# Fitting a nanobody to a short subunit dehydrogenase

The target is a short subunit dehydrogenase, and the surface the nanobody covers is made of loops and neighbouring parts of helices. It mixes hydrophobic side chains with hydroxyl groups, exposed backbone and a few charges.

Target sequence: MSQGHFIITGTSRGIGRRLAELLLERGDYVHGISRGPVGELERYERYLHKRFDLSEVDELKPLLDDIVGRIDTADTNMVCLINNAAVLEPLKHAEHCSAKELNRSLQTSLLAPMVLSSRFLKLTESFTARRKIINISSGSGTSPIPGMSAYCSAKAGINMFTRCIGME

Starting nanobody: QLQLVESGGGLVQPGGSLRLSCEASGFTLSGNEVYWYRQAPGKQRELVAFINGDGETAYADSVKGRFTISRDNAKNTVYLQMNSLRPEDTAIYYCVTLLLIRGPWVPYWGKGTPVTVSS

This is the structural model for those sequences.
């Protein structure tokens, strides 16, 4: 039976964990990426985990090369990248944000999804399976929230990026 | 009628605690991002706590370790537990969420609940 392979960032909790659970219960494969423990997800035979900090930008390409290289394309009908991980901090007015805080926020919440998306498309260009990228966003990507400029910027950026690559 | 109503404010001594509530009427807070702001007299409004639909939280540095935001979806309510209160925490506290009713996401603000930390 043909199966789907889903690569999901941020599977340790929240939406990412719940998506992983639903997909695994449906019989799909889930390749989870998170810094923290994933608990009960590891009991699923079809769950494969990479412990990884998405702010490590130079290592994103090798990470995805390894994950996609494990996919058996012969029995695969769909490959999907779900960019869900995000950094909520800093919560402060713009003049108080350090460059380090801004950099970490943008690296994890914007740059990593962009790099992973780019590499995913390249690695899967010869696949006969259906290919999808899903970027998890928020109302704060379209409505400004004082004190959350980095978070809002990253969500707005990923919204625009998603629209751009969807036209290609 | 859509409303966000804050309650639980009042007068408290330094070192004390208060629990603020933000209850929604006419719409469901479940799945919504909720923000707590405060504004002291003569000061800019300051975001102090955030909770998203998944229950992930973040805090301003000035309150981290002292304030805890939480949600109770069964009561359609978000809470702000404020411990180890200081005179600098004196402010009107506002609860805010984003709603998508007919068009773009629109911020919806409560009327605020005053908190005074004083001897």
């Amino acid at each position: 039976m043909s199966q789907g392979h889903f690569i999901i960032t941020g599977t340790s909790r929240g939406i990412g964990r719940r998506l992983a659970e639903l997909l695994l219960e449906r019989g799909d494969y889930v390749h989870g990426i998170s810094r923290g423990p994933v608990g009960e997800l590891e009991r699923y035979e079809r769950y494969l985990h990479k412990r990884f900090d998405l702010s490590e930008v130079d290592e994103l390409k090798p990470l995805l090369d390894d994950i996609v290289g494990r996919i058996d394309t012969a029995d695969t009908n769909m490959v999907c990248l779900i960019n869900n991980a995000a950094v909520l901090e800093p919560l402060k007015h713009a003049e108080h944000c350090s460059a380090k805080e801004l950099n970490r926020s943008l690296q994890t919440s914007l740059l990593a999804p962009m790099v992973l998306s780019s590499r995913f498309l390249k690695l899967t260009e010869s696949f006969t399976a259906r290919r999808k990228i899903i970027n998890i966003s928020s109302g704060s990507g379209t409505s400004p929230i004082p004190g959350m400029s980095a978070y809002c910027s990253a969500k707005a950026g990923i919204n625009m990026f998603t629209r751009c690559i969807g036209m290609e | 009628q859509l409303q966000l109503v804050e309650s639980g404010g009042g007068l408290v001594q330094p070192g004390g605690s208060l629990r603020l509530s933000c209850e929604a009427s006419g719409f469901t807070l479940s799945g919504n991002e909720v923000y707590w702001y405060r504004q002291a007299p003569g000061k800019q409004r300051e975001l102090v706590a955030f909770i998203n639909g998944d229950g992930e939280t973040a805090y301003a540095d000035s309150v981290k370790g002292r304030f805890t935001i939480s949600r109770d979806n069964a009561k359609n309510t978000v809470y702000l537990q404020m411990n180890s209160l200081r005179p600098e925490d004196t402010a009107i506290y506002y609860c805010v969420t984003l709603l998508l009713i007919r068009g773009p996401w629109v911020p919806y603000w409560g009327k605020g609940t005053p908190v005074t930390v004083s001897s």

Every structure and every change in binding described here is a computer prediction rather than an experimental observation. Residues are numbered sequentially along each chain, not by an antibody scheme. Every swap is in the binder, whose variable loops, CDR1, CDR2 and CDR3, rest on a supporting framework.

## Design 1

Q: The binder's Glu33, in CDR1, hydrogen-bonds to the target's Ser138 and Tyr151. What does p.Glu33Arg do?

A: The design ranks far lower than the starting nanobody, which is kept. No reliable binding arrangement emerges. Arginine is longer and donates hydrogen bonds where glutamate accepts them, so it probably fits these hydroxyls poorly.

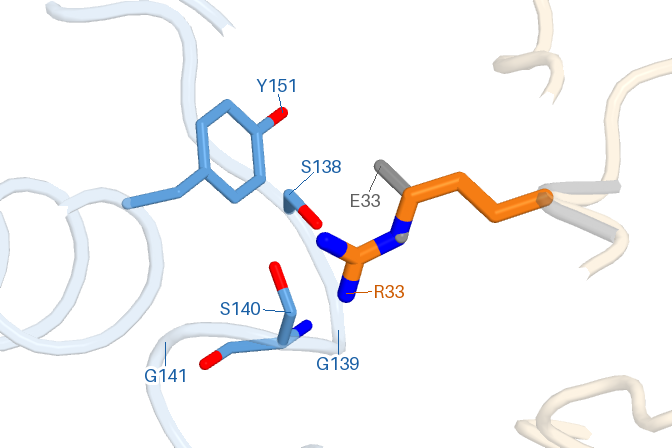
The p.Glu33Arg variant is laid onto the earlier pose near Ser138 and Tyr151, with the old side chain gray, the new one orange and target residues blue. Here and below, any dashes link polar atoms that lie close in one sampled model; a bond that most other predictions lack is treated as absent in the text.

## Design 2

Q: Tyr35 in CDR1 rests against the target's Ile145 and Met148. How does p.Tyr35Trp fare?

A: The modelled interface improves, making this the best design so far. Trp35 meets the same partners, and its larger ring may cover them more fully. Elsewhere, the binder's Glu33 gains a hydrogen bond to target Ser140, while framework Gln44 loses its bond to target His93.

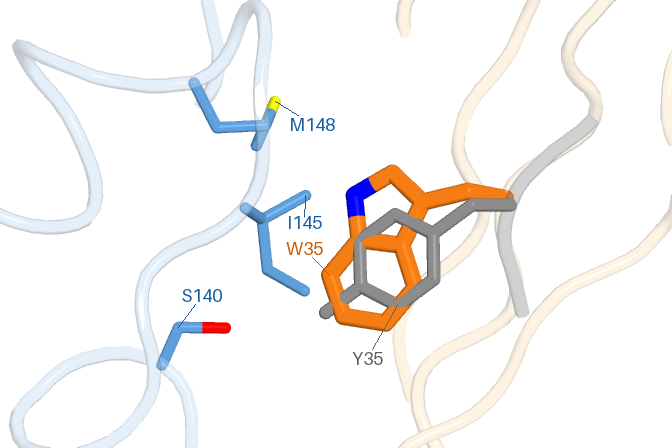
The p.Tyr35Trp swap is shown beside target Ser140, Ile145 and Met148.

## Design 3

Q: Thr57 in CDR2 only grazes the target's Leu88. What follows from p.Thr57Arg?

A: The ranking is about the same, and the swap is not kept. Arg57 also just brushes Leu88, which suggests that this position contributes little to the interface.

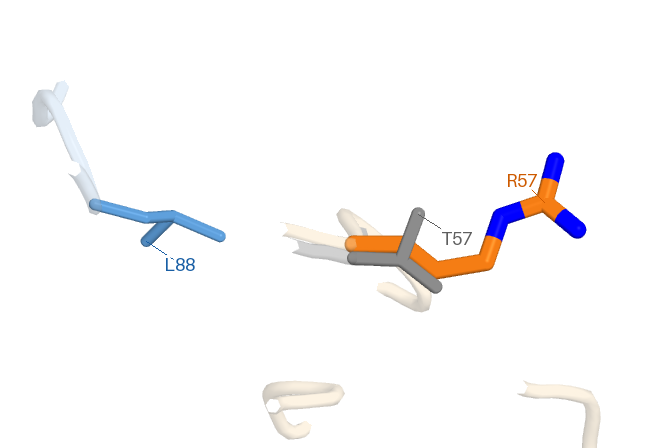
Target Leu88 appears beside p.Thr57Arg.

## Design 4

Q: Phe50 in CDR2 sits among the target's Leu88, Met148 and Tyr151. What happens with p.Phe50Trp?

A: It ranks far below the best design so far, so Phe50 stays. The nanobody cannot be placed with confidence. The space between these target residues may be too tight for a double ring.

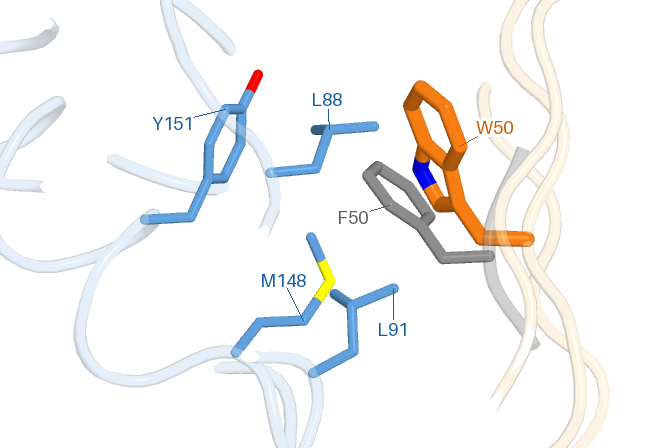
Target Leu88, Leu91, Met148 and Tyr151 are drawn with p.Phe50Trp.

## Design 5

Q: The binder's Glu33 now hydrogen-bonds to target Ser138, Ser140 and Tyr151, and also leans on that tyrosine. What is the effect of p.Glu33Phe?

A: The design ranks much lower and is set aside. There is no dependable pose to inspect, but phenylalanine cannot replace those hydrogen bonds, and its ring may crowd the site.

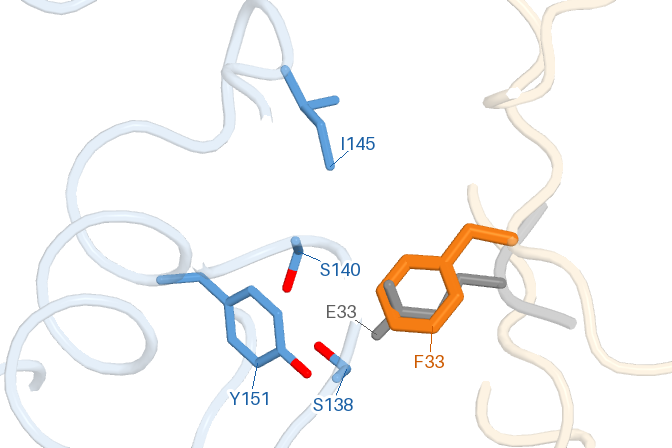
This view shows p.Glu33Phe with target Ser138, Ser140, Ile145 and Tyr151.

## Design 6

Q: The binder's Trp35 lies against target Ile145 and Met148, while Pro107 in CDR3 hardly reaches target Ser143. What do p.Trp35Phe and p.Pro107Arg do together?

A: The modelled interface deteriorates, and neither swap is kept. Phe35 retains the same partners, and Arg107 touches Ile145 and hydrogen-bonds to the backbone of target Pro144. The smaller ring may bury less surface, or losing proline may loosen CDR3, but the two effects cannot be separated.

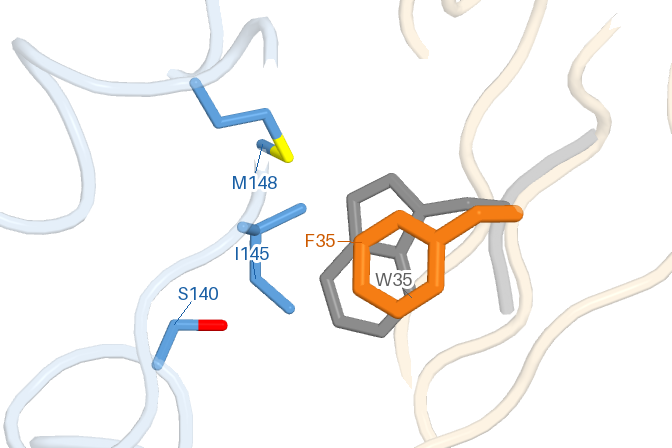
The p.Trp35Phe swap appears with target Ser140, Ile145 and Met148.

## Design 7

Q: Glu56 in CDR2 lies along the target's Arg13 and forms a salt bridge with it. How does p.Glu56Ile compare?

A: It ranks far lower, so Glu56 remains. Ile56 still touches Arg13, without the salt bridge. The binder's Phe50 loses contact with target Met148, as does its Leu98 with target Ser143, although framework Gln44 regains its bond to target His93. A plausible cause is that isoleucine gives up the charge pairing and adds no packing in return.

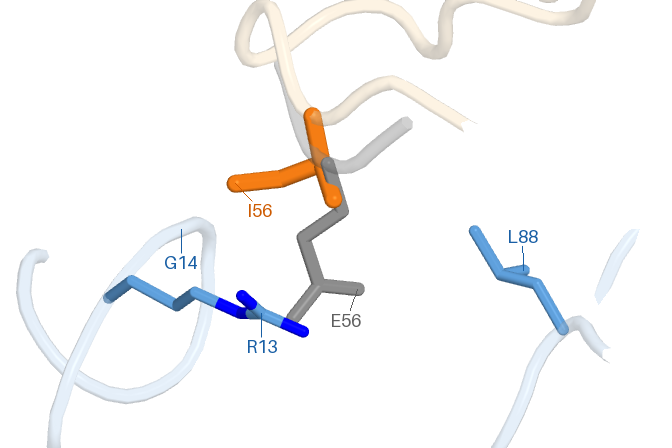
Target Arg13, Gly14 and Leu88 are shown around p.Glu56Ile.

## Design 8

Q: Asn52 in CDR2 skims the target's Leu88. Trp105 in CDR3 covers target Gly139 and hydrogen-bonds through its own backbone to target Ser143. What comes of p.Asn52Gly with p.Trp105Tyr?

A: The modelled interface deteriorates sharply, and both swaps are dropped. Gly52 has no lasting target contact, while Tyr105 keeps the contacts of the tryptophan. The binder's Glu33, Leu47 and Phe50 lose their links to target Ser140, Gly147 and Met148, respectively, and framework Gln44 again bonds to target His93. Either a more flexible CDR2 or the smaller ring could be responsible.

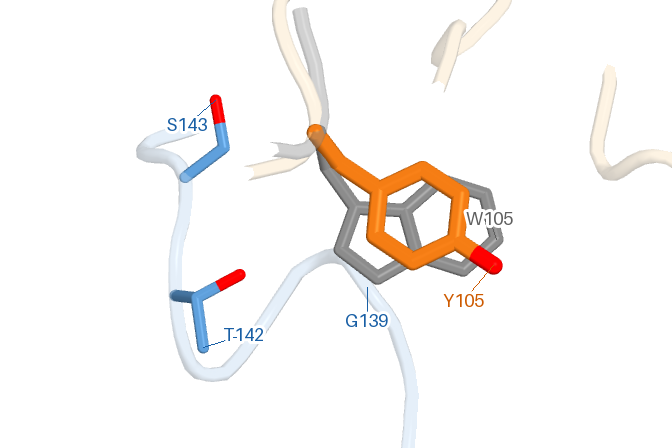
The p.Trp105Tyr swap is drawn with target Gly139, Thr142 and Ser143.

## Design 9

Q: The binder's Trp105 rests on target Gly139, with its backbone bonded to target Ser143. What does p.Trp105Ser do?

A: This design ranks far lower, and Trp105 is retained. Ser105 preserves the backbone bond but loses the contact with Gly139. Glycine leaves the target's backbone exposed, and a broad ring probably covers it in a way serine cannot.

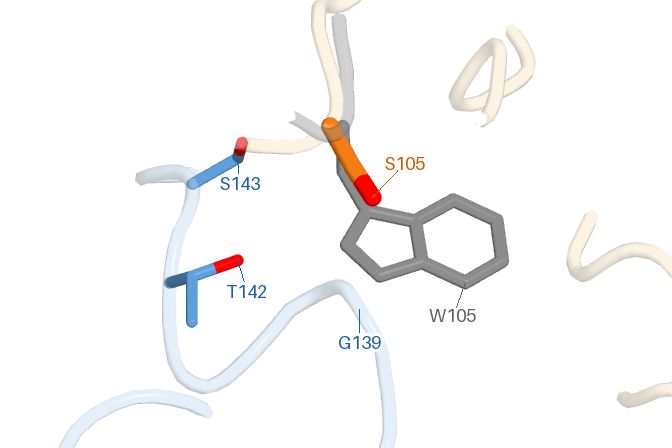
Target Gly139, Thr142 and Ser143 appear beside p.Trp105Ser.

## Design 10

Q: Asp54 in CDR2 sits against the target's Gly14 and Ile15 and hydrogen-bonds to the Ile15 backbone. How does p.Asp54His fare?

A: The modelled interface deteriorates, so Asp54 stays. His54 touches Ile15 but loses the hydrogen bond and the Gly14 contact, and the binder's Glu56 loses its packing against target Arg13. The ring may be too bulky to approach the backbone at a bonding angle.

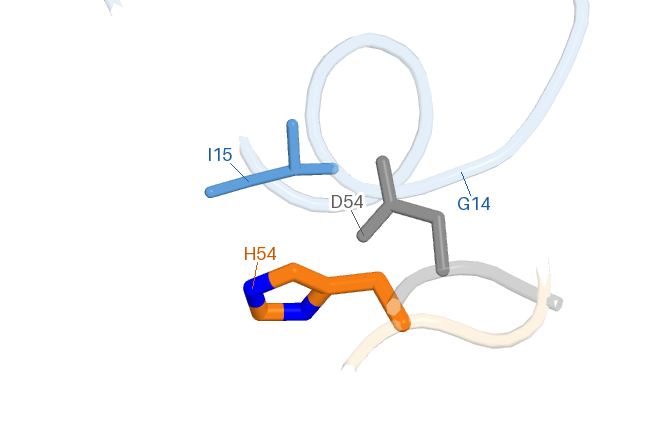
This view shows p.Asp54His with target Gly14 and Ile15.

## Design 11

Q: With the binder's Trp105 still over target Gly139 and bonded through its backbone to target Ser143, what happens with p.Trp105Gln?

A: The result ranks much lower and is discarded. Gln105 keeps only the backbone bond. As with serine, the likely cost is leaving Gly139 uncovered.

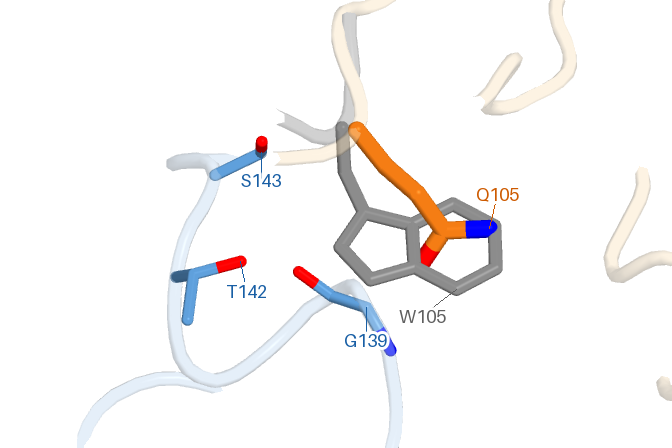
The p.Trp105Gln swap is shown near target Gly139, Thr142 and Ser143.

## Design 12

Q: The binder's Glu33 bonds to target Ser138, Ser140 and Tyr151. What follows from p.Glu33Leu?

A: It ranks far below the best design so far, and Glu33 stays. No trustworthy pose is found. Since leucine is close to glutamate in size, the problem shared with arginine and phenylalanine is probably the missing carboxylate.

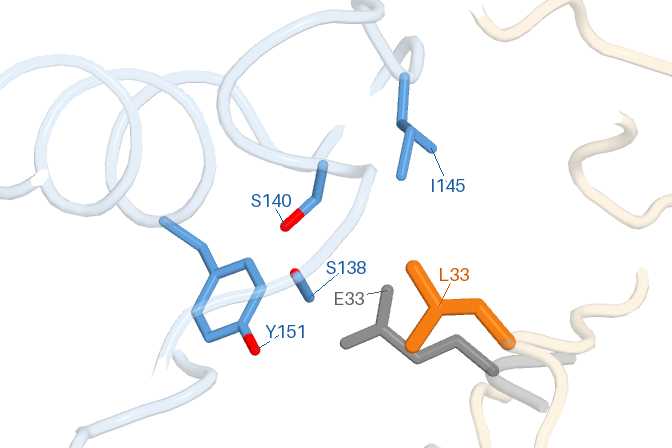
Target Ser138, Ser140, Ile145 and Tyr151 are drawn around p.Glu33Leu.

## Design 13

Q: The binder's Asn52 makes only glancing contact with target Leu88. What is the effect of p.Asn52Ile?

A: The modelled interface deteriorates greatly, and the swap is dropped. Ile52 just brushes target Tyr151, while the binder's Asp54 loses its hold on target Gly14 and Ile15, hydrogen bond included. The bulkier, nonpolar side chain may push this part of CDR2 out of position.

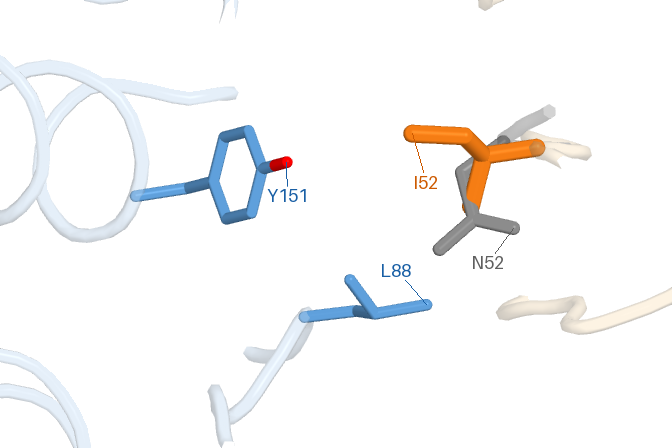
The p.Asn52Ile swap appears with target Leu88 and Tyr151.

## Design 14

Q: The binder's Glu56 meets target Arg13 through packing and a salt bridge. How does p.Glu56Leu compare?

A: It ranks about level with the best design so far, which keeps Glu56. Leu56 has no salt bridge but rests against both Arg13 and target Leu88. That extra packing, which isoleucine lacks, may offset the lost charge.

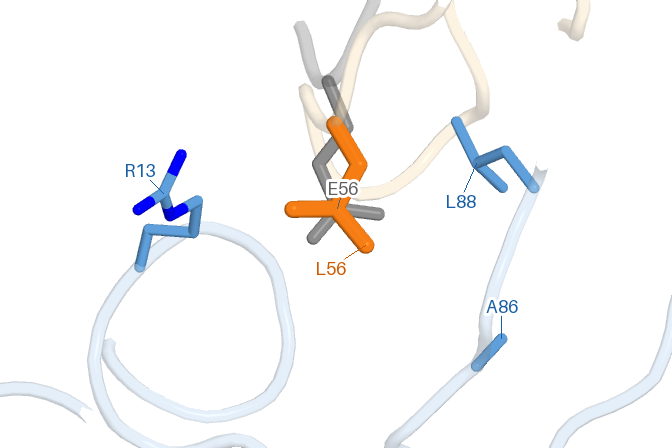
Target Arg13, Ala86 and Leu88 are shown with p.Glu56Leu.

## Design 15

Q: The binder's Asn52 grazes target Leu88, and Leu98 in CDR3 nestles against target Gly139, Ser143 and Ile145. What do p.Asn52Thr and p.Leu98Asn do together?

A: The design ranks higher, and both swaps are carried forward. Thr52 settles against Leu88, while Asn98 trades the leucine's packing for a hydrogen bond to Ser143. The binder's Phe50 gains contact with Ile145, and its Glu33 loses the bond to target Ser140. This comparison alone cannot credit either swap.

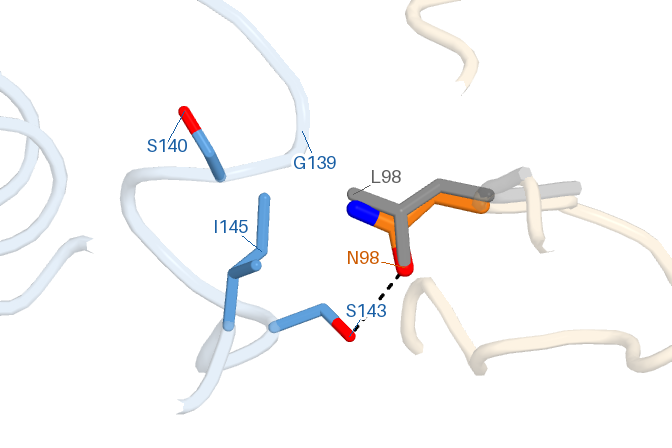
The p.Leu98Asn swap is drawn with target Gly139, Ser140, Ser143 and Ile145.

## Design 16

Q: The binder's Glu56 still lies against target Arg13 in a salt bridge. What does p.Glu56Asp do?

A: The ranking is essentially unchanged, and Glu56 stays. Asp56 keeps both the packing and the salt bridge, perhaps because the flexible arginine adjusts to a shorter partner.

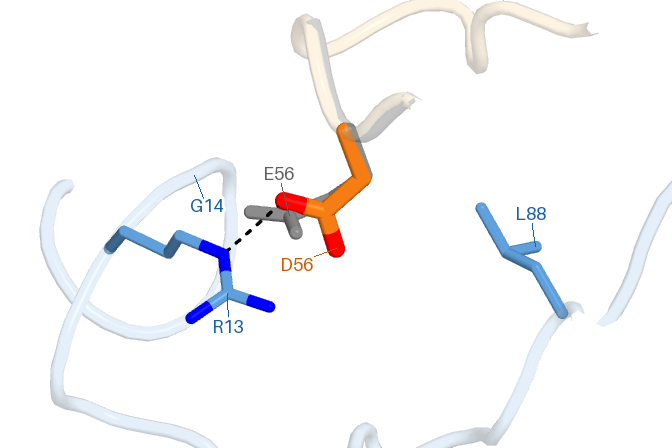
This view shows p.Glu56Asp with target Arg13, Gly14 and Leu88.

## Design 17

Q: The binder's Asn98 hydrogen-bonds to target Ser143. What happens when p.Asn98Leu restores leucine, with Thr52 still in place?

A: The modelled interface improves, giving a new best design so far. Leu98 contacts target Gly139, Ser140, Ser143 and Ile145. The binder's Trp35 regains contact with target Met148, while its Phe50 leaves Ile145. Broad packing seems to be worth more here than the hydrogen bond. Only Thr52 now separates this sequence from design 2, so p.Asn52Thr earns the credit for the gain in design 15.

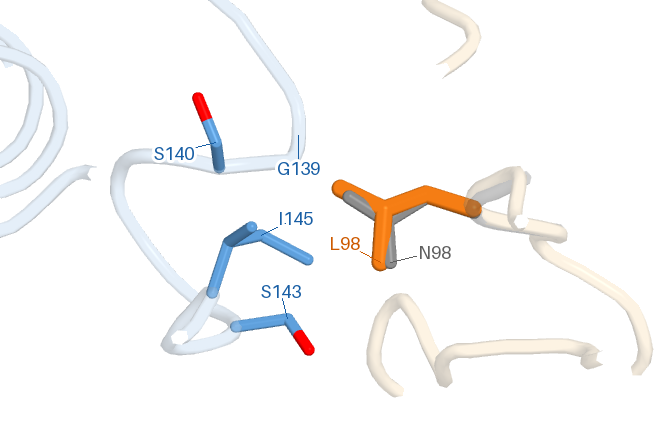
Target Gly139, Ser140, Ser143 and Ile145 appear around p.Asn98Leu.

## Design 18

Q: The binder's Asp54 touches target Gly14 and Ile15 and bonds to the Ile15 backbone. How does p.Asp54Ser fare?

A: The two designs rank about equally, and Asp54 is kept. Ser54 makes the same contacts, hydrogen bond included. Taken with the histidine result, this suggests that compact hydrogen bonding matters more here than charge.

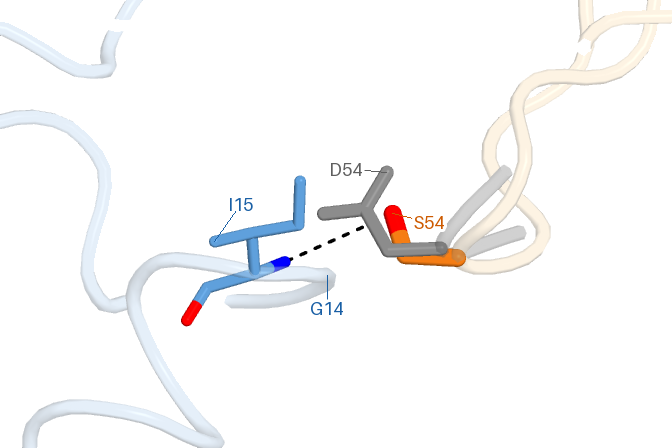
The p.Asp54Ser swap is shown beside target Gly14 and Ile15.

## The final design

The overall best is design 17, which carries p.Tyr35Trp and p.Asn52Thr. It ranks far higher than the starting nanobody, and its interface is predicted with confidence.

Final sequence: QLQLVESGGGLVQPGGSLRLSCEASGFTLSGNEVWWYRQAPGKQRELVAFITGDGETAYADSVKGRFTISRDNAKNTVYLQMNSLRPEDTAIYYCVTLLLIRGPWVPYWGKGTPVTVSS

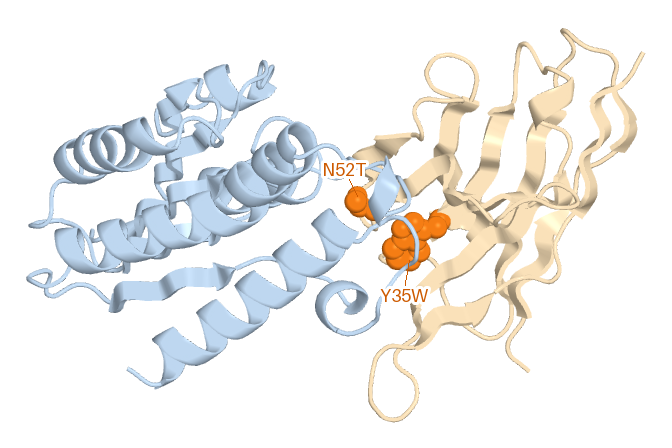
The whole final complex shows the target in pale blue and the binder in pale orange, with the side chains changed by p.Tyr35Trp and p.Asn52Thr as orange spheres.

## What this target wants from a binder

The predictions favor glutamate at binder position 33, facing the hydroxyls of target Ser138, Ser140 and Tyr151. Around it they favor well-fitted hydrophobic side chains: Trp35 on target Ile145 and Met148, Phe50 among target Leu88, Met148 and Tyr151, and Leu98 and Trp105 over the surface around target Gly139.

In CDR2, they favor threonine at 52 against target Leu88, and a small hydrogen-bonding residue at 54, aspartate or serine, against the backbone of target Ile15. Position 56 accepts either acidic residue opposite target Arg13, or a leucine that also reaches Leu88.

The binder's Tyr37, Gln44, Arg45, Leu47, Ala58 and Asp61 extend the interface, but their preferences are untested. Asp61 pairs with target Lys92 while lying near the like charge of target Glu101.

The predictions argue against arginine or hydrophobic residues at binder position 33, tryptophan at 50, isoleucine at 52 or 56, histidine at 54, and trading the packing at 98 or 105 for a polar side chain such as asparagine, serine or glutamine.